The binder covers a surface of helices and loops on prostamide/prostaglandin F synthase from Bdelloidea, where hydrophobic side chains lie beside a glycine-rich loop and several positive charges.

Target sequence: MSVDQLDSAIGDTLVTRVTDKTYVPIRSLYSNQPVVMIFLRRFGCQLCRSYALKLSNELHPILKKNNIGFVGIGLEQFGLEEFQQGNYFSGDLYVDEGKKTYRTLGLPYLGWIKGISDLFVSSTRTWNDETKKMGVTGNLKGDGFQLGATYVVGPKDGKVWLAHPQKDYGDHPSIDEIVKTLRNNIIRFDLHLSDKKQEWDRFVRNTFTIIYSKELNASL

The starting design is a 90-residue minibinder: MIIKLKLINKETGAVLDATAIEVEEDENGISTFFAALLLFDADGEFLGGAPDILNIPKEKIKQFLEDDAKEYLRQNGLDPDNYEVEWEVE

Co-folded model of the target and the binder:
Amino acid sequence: MSVDQLDSAIGDTLVTRVTDKTYVPIRSLYSNQPVVMIFLRRFGCQLCRSYALKLSNELHPILKKNNIGFVGIGLEQFGLEEFQQGNYFSGDLYVDEGKKTYRTLGLPYLGWIKGISDLFVSSTRTWNDETKKMGVTGNLKGDGFQLGATYVVGPKDGKVWLAHPQKDYGDHPSIDEIVKTLRNNIIRFDLHLSDKKQEWDRFVRNTFTIIYSKELNASL
Amino acid sequence: MIIKLKLINKETGAVLDATAIEVEEDENGISTFFAALLLFDADGEFLGGAPDILNIPKEKIKQFLEDDAKEYLRQNGLDPDNYEVEWEVE
Repeated sequence: MSVDQLDSAIGDTLVTRVTDKTYVPIRSLYSNQPVVMIFLRRFGCQLCRSYALKLSNELHPILKKNNIGFVGIGLEQFGLEEFQQGNYFSGDLYVDEGKKTYRTLGLPYLGWIKGISDLFVSSTRTWNDETKKMGVTGNLKGDGFQLGATYVVGPKDGKVWLAHPQKDYGDHPSIDEIVKTLRNNIIRFDLHLSDKKQEWDRFVRNTFTIIYSKELNASL
Repeated sequence: MIIKLKLINKETGAVLDATAIEVEEDENGISTFFAALLLFDADGEFLGGAPDILNIPKEKIKQFLEDDAKEYLRQNGLDPDNYEVEWEVE
């Protein structure tokens, strides 16, 4: 089923808030503001830890400035304490015991043959290079064949602005893609982060120069 | 290098397979391993597992696999003392 709004699909699903162990419906996480919502793989996953940490360091400050929620959903209690101690995620963390939201959203559960072969795809190797730079470690604990997702949703009914279910272990949307989604859907999205705005402007100029140069040469 | 560990249930013959394949080693002596734990029941049906990439010193991989394999059994309600350990290293 196509998911246009989280509210109609998973809004009533209860998740456990990790700070106080209370049960909350998913809709409460986006009812009052937009949210970037990360459905994590197992808490011991090295690649998931590094992606969560990258978002925490580079995206979360932008989200705070714009009153946008930053939510992580884990699939099980196993490894939660170690994950918290590692400080991999700066947003609000919840656990979906039983993986109800994962099943409703249709997030893949890999068979073991594909799960092994996906270790060898290029996205896995590329992201591992980032993970080594960050000094993030992992383990072989937890329900390891459940893939996750990144969702960006609007307030109230949780209109889906971006849905990125993973197709392999290293498959994540870039921060630039998330920011672009937010900018396109929020009227007064503040991009006045002086250093990051300047780097973005330089990136855009440099990228267009390279593209135009290649297209001009191909026309000649 | 390929490192294979099997934990074999003494009574039923059910297997937990742990494999790590070294794919590279960096200038600091840290090796990258593609690794997975695969748990099977006594009939050979797959019950679950945990794949990952591990960046650890080569000399630590055996202990890492054994420790995590036993912990994976505990996480699934299984007692590691009921399992025999078999190694194969290439």

Its third and fourth strands and its helix supply most of the interface. Every structure described here, and every gain, loss or lack of change, is computed rather than measured. Each step mutates the reference, meaning the best design so far, and only improvements are carried forward. Mutated residues always belong to the binder, and the residues they contact to the target.

Binder A35, on strand 3, rests against target L140, while N55, on strand 4, hydrogen-bonds to Q46 and N128 and touches K132. Judge the A35Y and N55E variant: does predicted binding drop? Yes, sharply. The binder can no longer be placed reliably, so no new contacts can be read. Tyrosine may crowd L140, or glutamate may disrupt the hydrogen bonds.

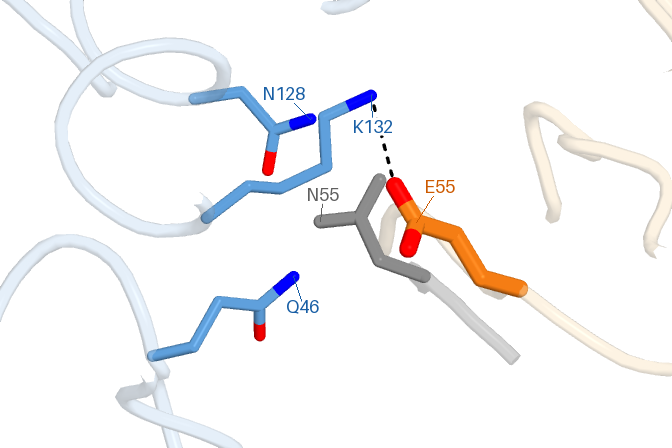
N55E beside target Q46, N128 and K132, with the old side chain gray, the new one orange and the target's residues blue. Dashes in these pictures mark polar contacts in a single prediction; only those that persist from model to model count as bonds in the text.

F34, on strand 3, lies against target L119 and F120. What happens to modelled binding with F34L? It is roughly unchanged. Leucine reaches both partners, which suggests that this hydrophobic patch does not require an aromatic ring.

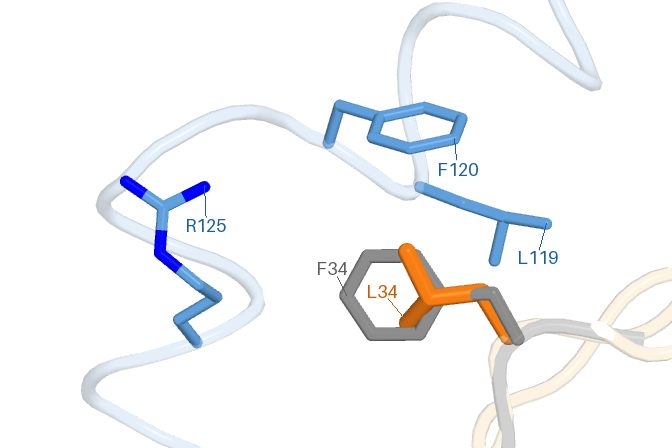
F34L with target L119, F120 and R125.

On the binder's helix, E71 touches target K141, while Q75 touches F78 and K141 and hydrogen-bonds to the G142 backbone. What is the expected outcome of E71K with Q75R? Probably diminished binding. Both new residues contact F78, and R75 forms a salt bridge with target E76, but the G142 bond is gone, as is binder N55's bond to Q46. K71 also puts a positive charge beside K141, a plausible source of repulsion.

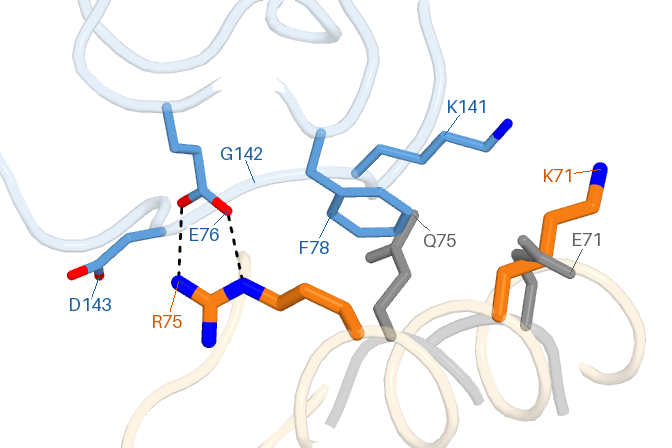
E71K and Q75R among target E76, F78, K141, G142 and D143.

Neither K6, on strand 1, nor V23, on strand 2, keeps a steady contact with the target. Is the K6R and V23E variant predicted to bind more tightly or more loosely than the reference? More tightly, and it becomes the new reference. R6 still has no lasting partner, but E23 forms a salt bridge with target R125. That charge pair is the likelier explanation, although neither mutation is tested alone.

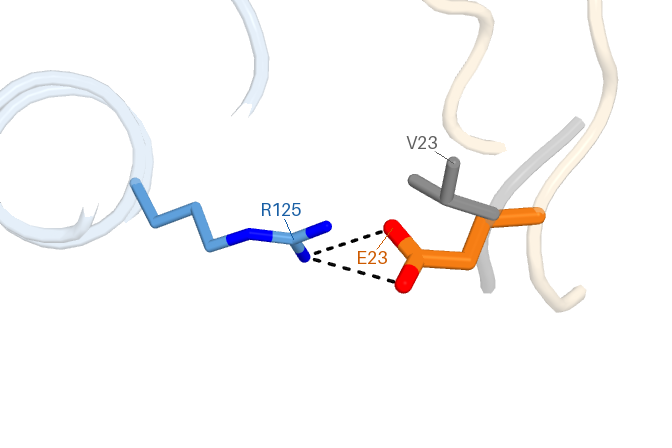
V23E with target R125.

D17, on strand 2, has no regular partner on the target. Does computed binding drop with D17N? No, it holds steady. Asparagine finds no partner either, so the charge here seems to matter little.

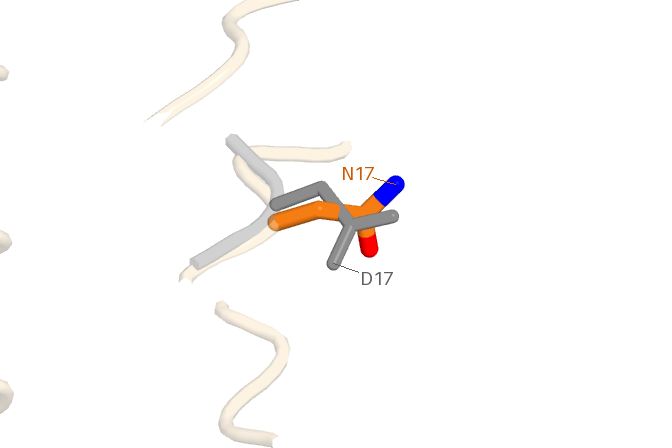
D17N, with no target residue near enough to draw.

Binder N55 bonds to target Q46 and N128 and leans on K132, while L65, in the helix, only grazes L140. What happens to predicted binding with N55M and L65F? It gets weaker. F65 settles against L140, but M55 keeps only the K132 contact, and binder I53 parts from target T124. Methionine cannot replace the amide's hydrogen bonds, which may outweigh the added packing.

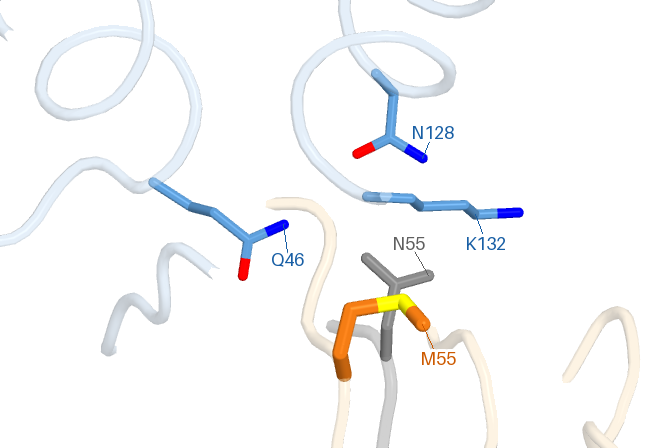
N55M with target Q46, N128 and K132.

E24, on strand 2, makes no persistent target contact. What is the expected outcome of E24D? Probably unchanged binding. The shorter acid keeps the charge and likewise engages nothing steadily.

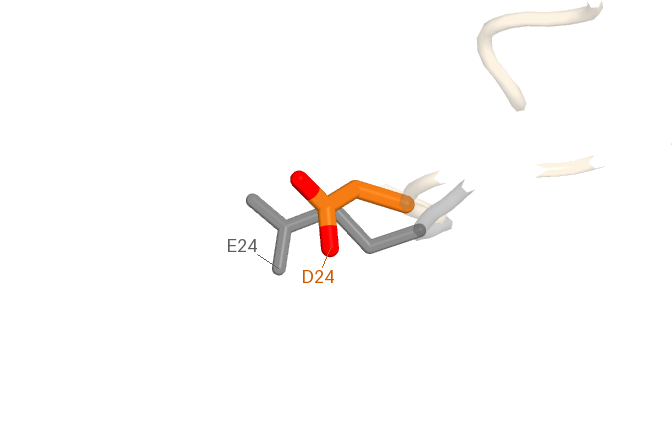
E24D, with no target residue close enough to show.

Y72, in the helix, just brushes target L140, K141 and G142. Should we expect the Y72Q variant to bind more tightly or more loosely? More tightly, by the prediction, so Q72 joins the reference. It hydrogen-bonds to the backbone of L140 and G142 and lies against K141. A flexible amide apparently suits this exposed backbone better than a bulky ring. Packing also shifts elsewhere: binder A36 and L38 reach target I116, while binder F64 leaves L140.

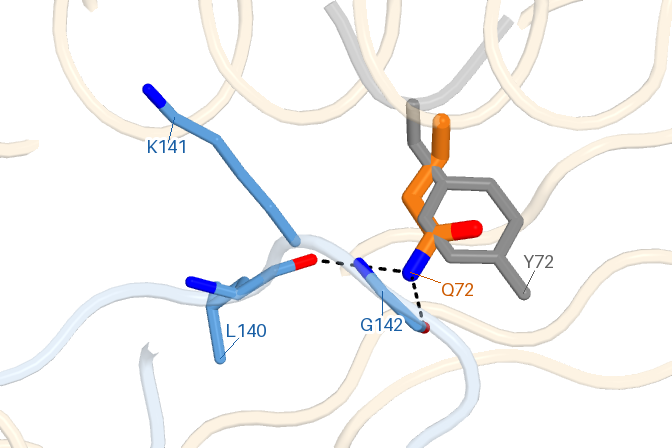
Y72Q beside target L140, K141 and G142.

A50, on strand 4, sits against target R42 and L140, and Q72 holds the loop backbone as just described. Judge A50E with Q72N: does modelled binding drop? Yes, by a large margin. E50 gains a salt bridge to R42 and bonds to the backbone of G142 and G144, but N72 loses hold of the loop, perhaps because it is too short. Binder P51 loses its hydrogen bond to R42, and D52 and N55 lose theirs to Q46, so making room for glutamate may displace the strand.

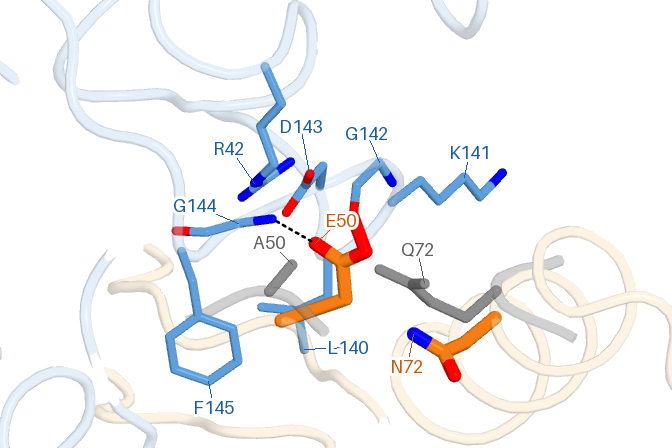
A50E and Q72N with target R42 and the loop from L140 to F145.

In the helix, F64 now touches target N139, while Q75 touches F78 and bonds to the G142 backbone. What happens to predicted binding with F64L and Q75E? It improves, and both mutations enter the reference. L64 meets L140, while E75 keeps F78 but gives up the G142 bond. Binder N55 now bonds to Q46 through backbone, and Q72 loses its bond to L140. Leucine may fit the loop better, though this step cannot separate the two mutations.

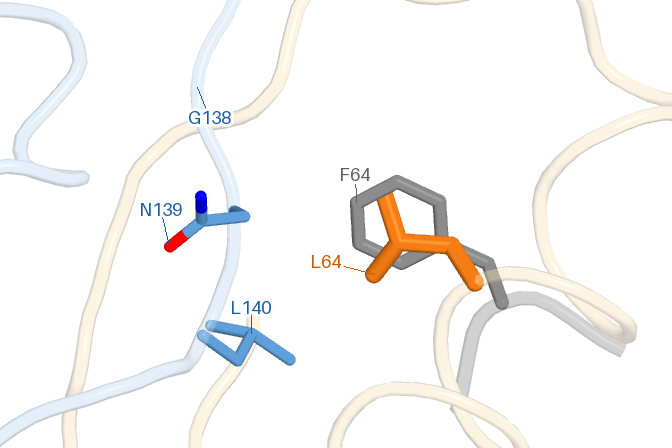
F64L with target G138, N139 and L140.

Binder E75 rests on target F78. What is the expected outcome of reverting it with E75Q? Probably unchanged binding, so E75 stays. Glutamine touches F78 too, and the tie points to F64L as the source of the previous gain.

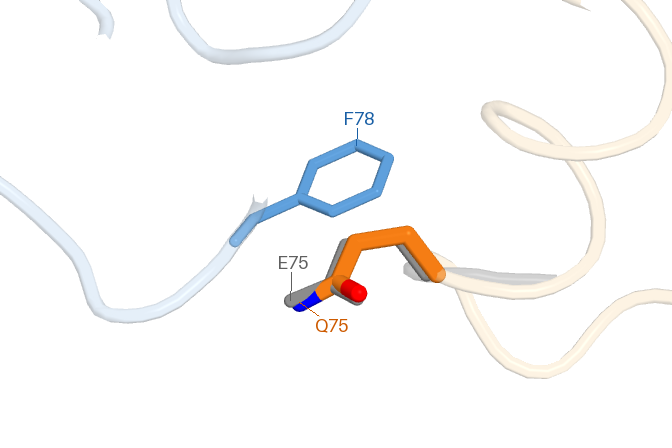
E75Q beside target F78.

I30, on strand 3, touches target K132, and F46, in a loop, touches W112 and F145. Is the I30W and F46I variant modelled as tighter or looser than the reference? Neither; it does about as well. W30 contacts T137 instead, and I46 keeps both aromatic partners. The salt bridge to K132 passes from binder D26 to E24, so the changes may balance.

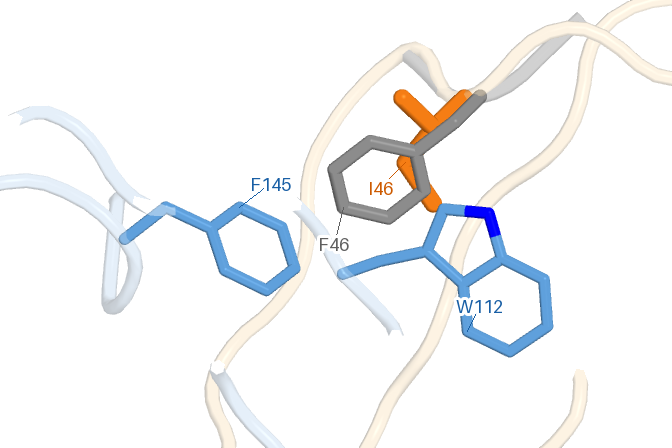
F46I with target W112 and F145.

L38, on strand 3, nestles against target W112, I116 and F145. Does predicted binding drop with L38Y? No, it stays level. Tyrosine keeps the same partners, while binder A36 and F40 lose touch with I116 and W112 respectively. The patch seems to accept a larger side chain without rewarding it.

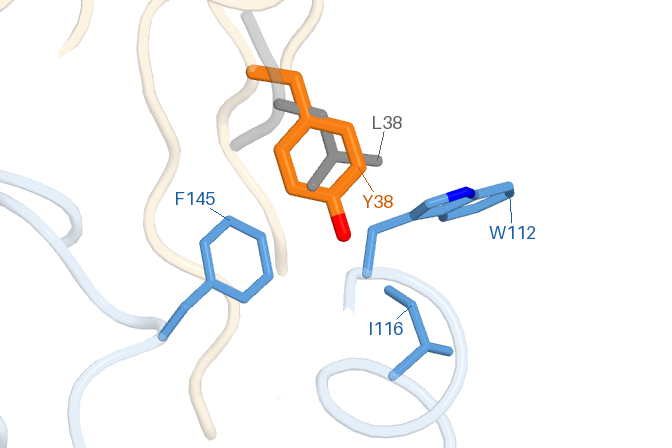
L38Y among target W112, I116 and F145.

On strand 4, G49 pairs backbone to backbone with target G144, and N55 bonds to Q46 and N128 and touches K132. What happens to computed binding with G49I and N55K? It gets much weaker. I49 keeps the backbone bond and adds contacts with W112, G115 and F145, but binder L38 loses F145, which suggests crowding. K55 keeps N128, loses Q46 and brings a positive charge to K132, whose salt bridge again moves from binder D26 to E24. Either mutation could be responsible.

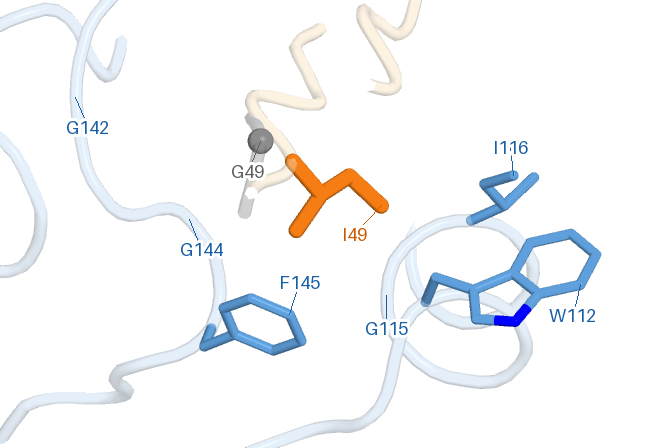
G49I with target W112, G115, I116, G142, G144 and F145.

Binder F46 touches target W112 and F145. P51, on strand 4, fits among L119, G144, F145 and Y169 and makes a backbone hydrogen bond to R42. What is the expected outcome of F46M with P51H? Probably diminished binding. Both residues keep their partners, and H51 adds hydrogen bonds to Y169 and the G115 backbone, so the contacts do not explain the loss. Proline's rigidity may matter, or a polar ring may be costly to bury.

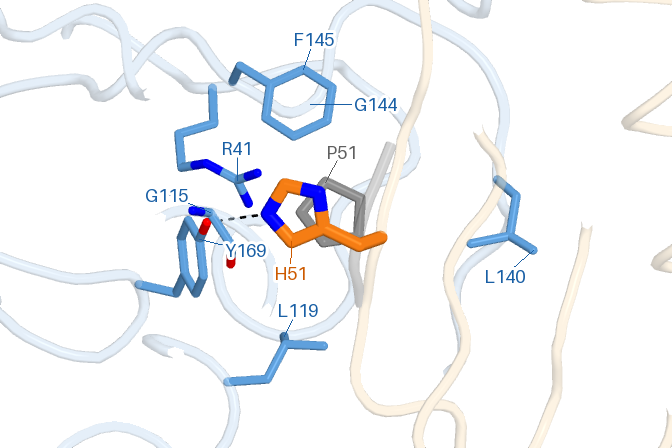
P51H amid target residues including G115, L119, G144, F145 and Y169.

With F46 against target W112 and F145, and E75 against F78, is the F46M and E75Q variant predicted to bind more tightly or more loosely? Neither; it roughly matches the reference. Those contacts persist, and Q75 bonds to the G142 backbone, while binder P51 and D52 lose hydrogen bonds to R42 and Q46. Methionine thus looks tolerated, implicating P51H in the previous loss.

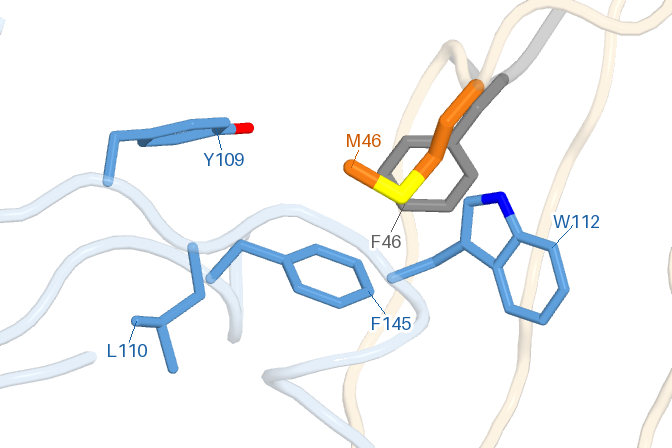
F46M with target Y109, L110, W112 and F145.

L54, on strand 4, lies along target G138, N139 and L140, while F46 covers W112 and F145. Judge F46D with L54F: does modelled binding drop? Yes, it does. F54 keeps the same partners, D46 touches only W112, and binder N55 loses Q46. A charge beside aromatic rings may be unfavorable, or the larger F54 may shift its neighbor.

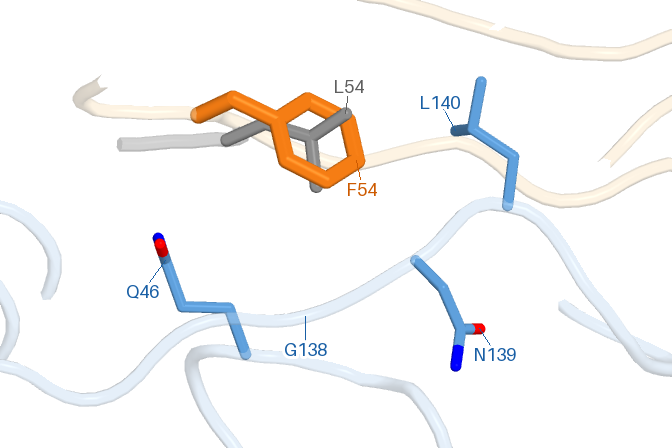
L54F with target Q46, G138, N139 and L140.

What happens to predicted binding if F46, still against target W112 and F145, is mutated alone as F46P? Very little. Proline makes no steady target contact, and binder L38 loses W112 and I116, so the contacts do not account for the tie. It does suggest that lost packing at position 46 cannot alone explain the previous drop.

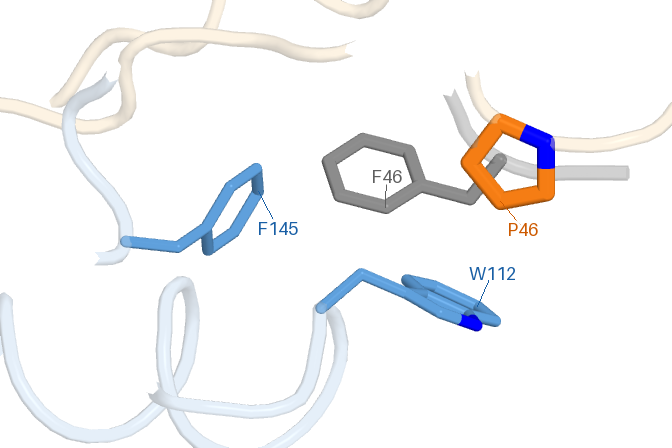
F46P with target W112 and F145.

The best design carries K6R, V23E, F64L, Y72Q and Q75E. It is predicted to bind far better than the start, with a confidently modelled interface.

Final sequence: MIIKLRLINKETGAVLDATAIEEEEDENGISTFFAALLLFDADGEFLGGAPDILNIPKEKIKQLLEDDAKEQLRENGLDPDNYEVEWEVE

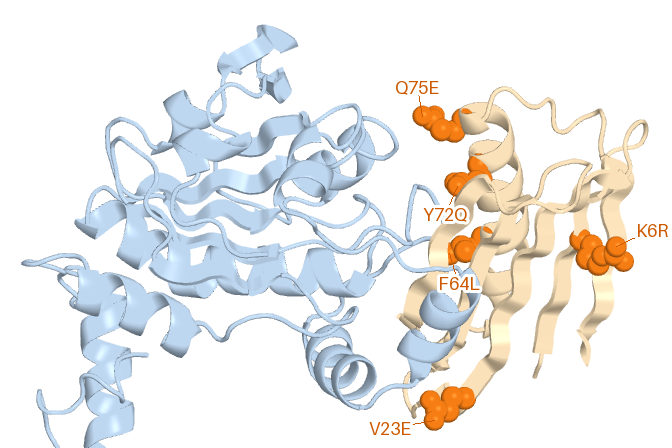
The final complex, with the target pale blue, the binder pale orange and the side chains that differ from the start as orange spheres.

Against this target, the predictions favor keeping binder strand 4 as it is. Small G49 and A50 lie by target G144 and R42, P51 sits among hydrophobic residues, D52 pairs with R42, and the N55 amide lies between Q46 and N128. Every variant that alters this strand fares worse, although each also carries another mutation.

They also favor modest hydrophobic side chains around target L140, as at binder positions 35, 37, 54 and 64, and glutamine at 72 to reach the loop backbone. Acids at binder positions 23, 26 and 71 complement target R125, K132 and K141. Binder positions 34 and 38 cover the target's hydrophobic helical surface and accept either leucine or an aromatic residue. Position 46 tolerates several nonpolar side chains, and 75 takes glutamate or glutamine.

The changes to avoid, inferred from paired mutations, are bulk at binder positions 35, 49 and 50, histidine at 51, a shorter amide at 72, replacement of N55, and positive charge beside the target's lysines. Aspartate at 46 and phenylalanine at 54 are also suspect. In these models, added contacts often fail to help when existing hydrogen bonds are lost along the way.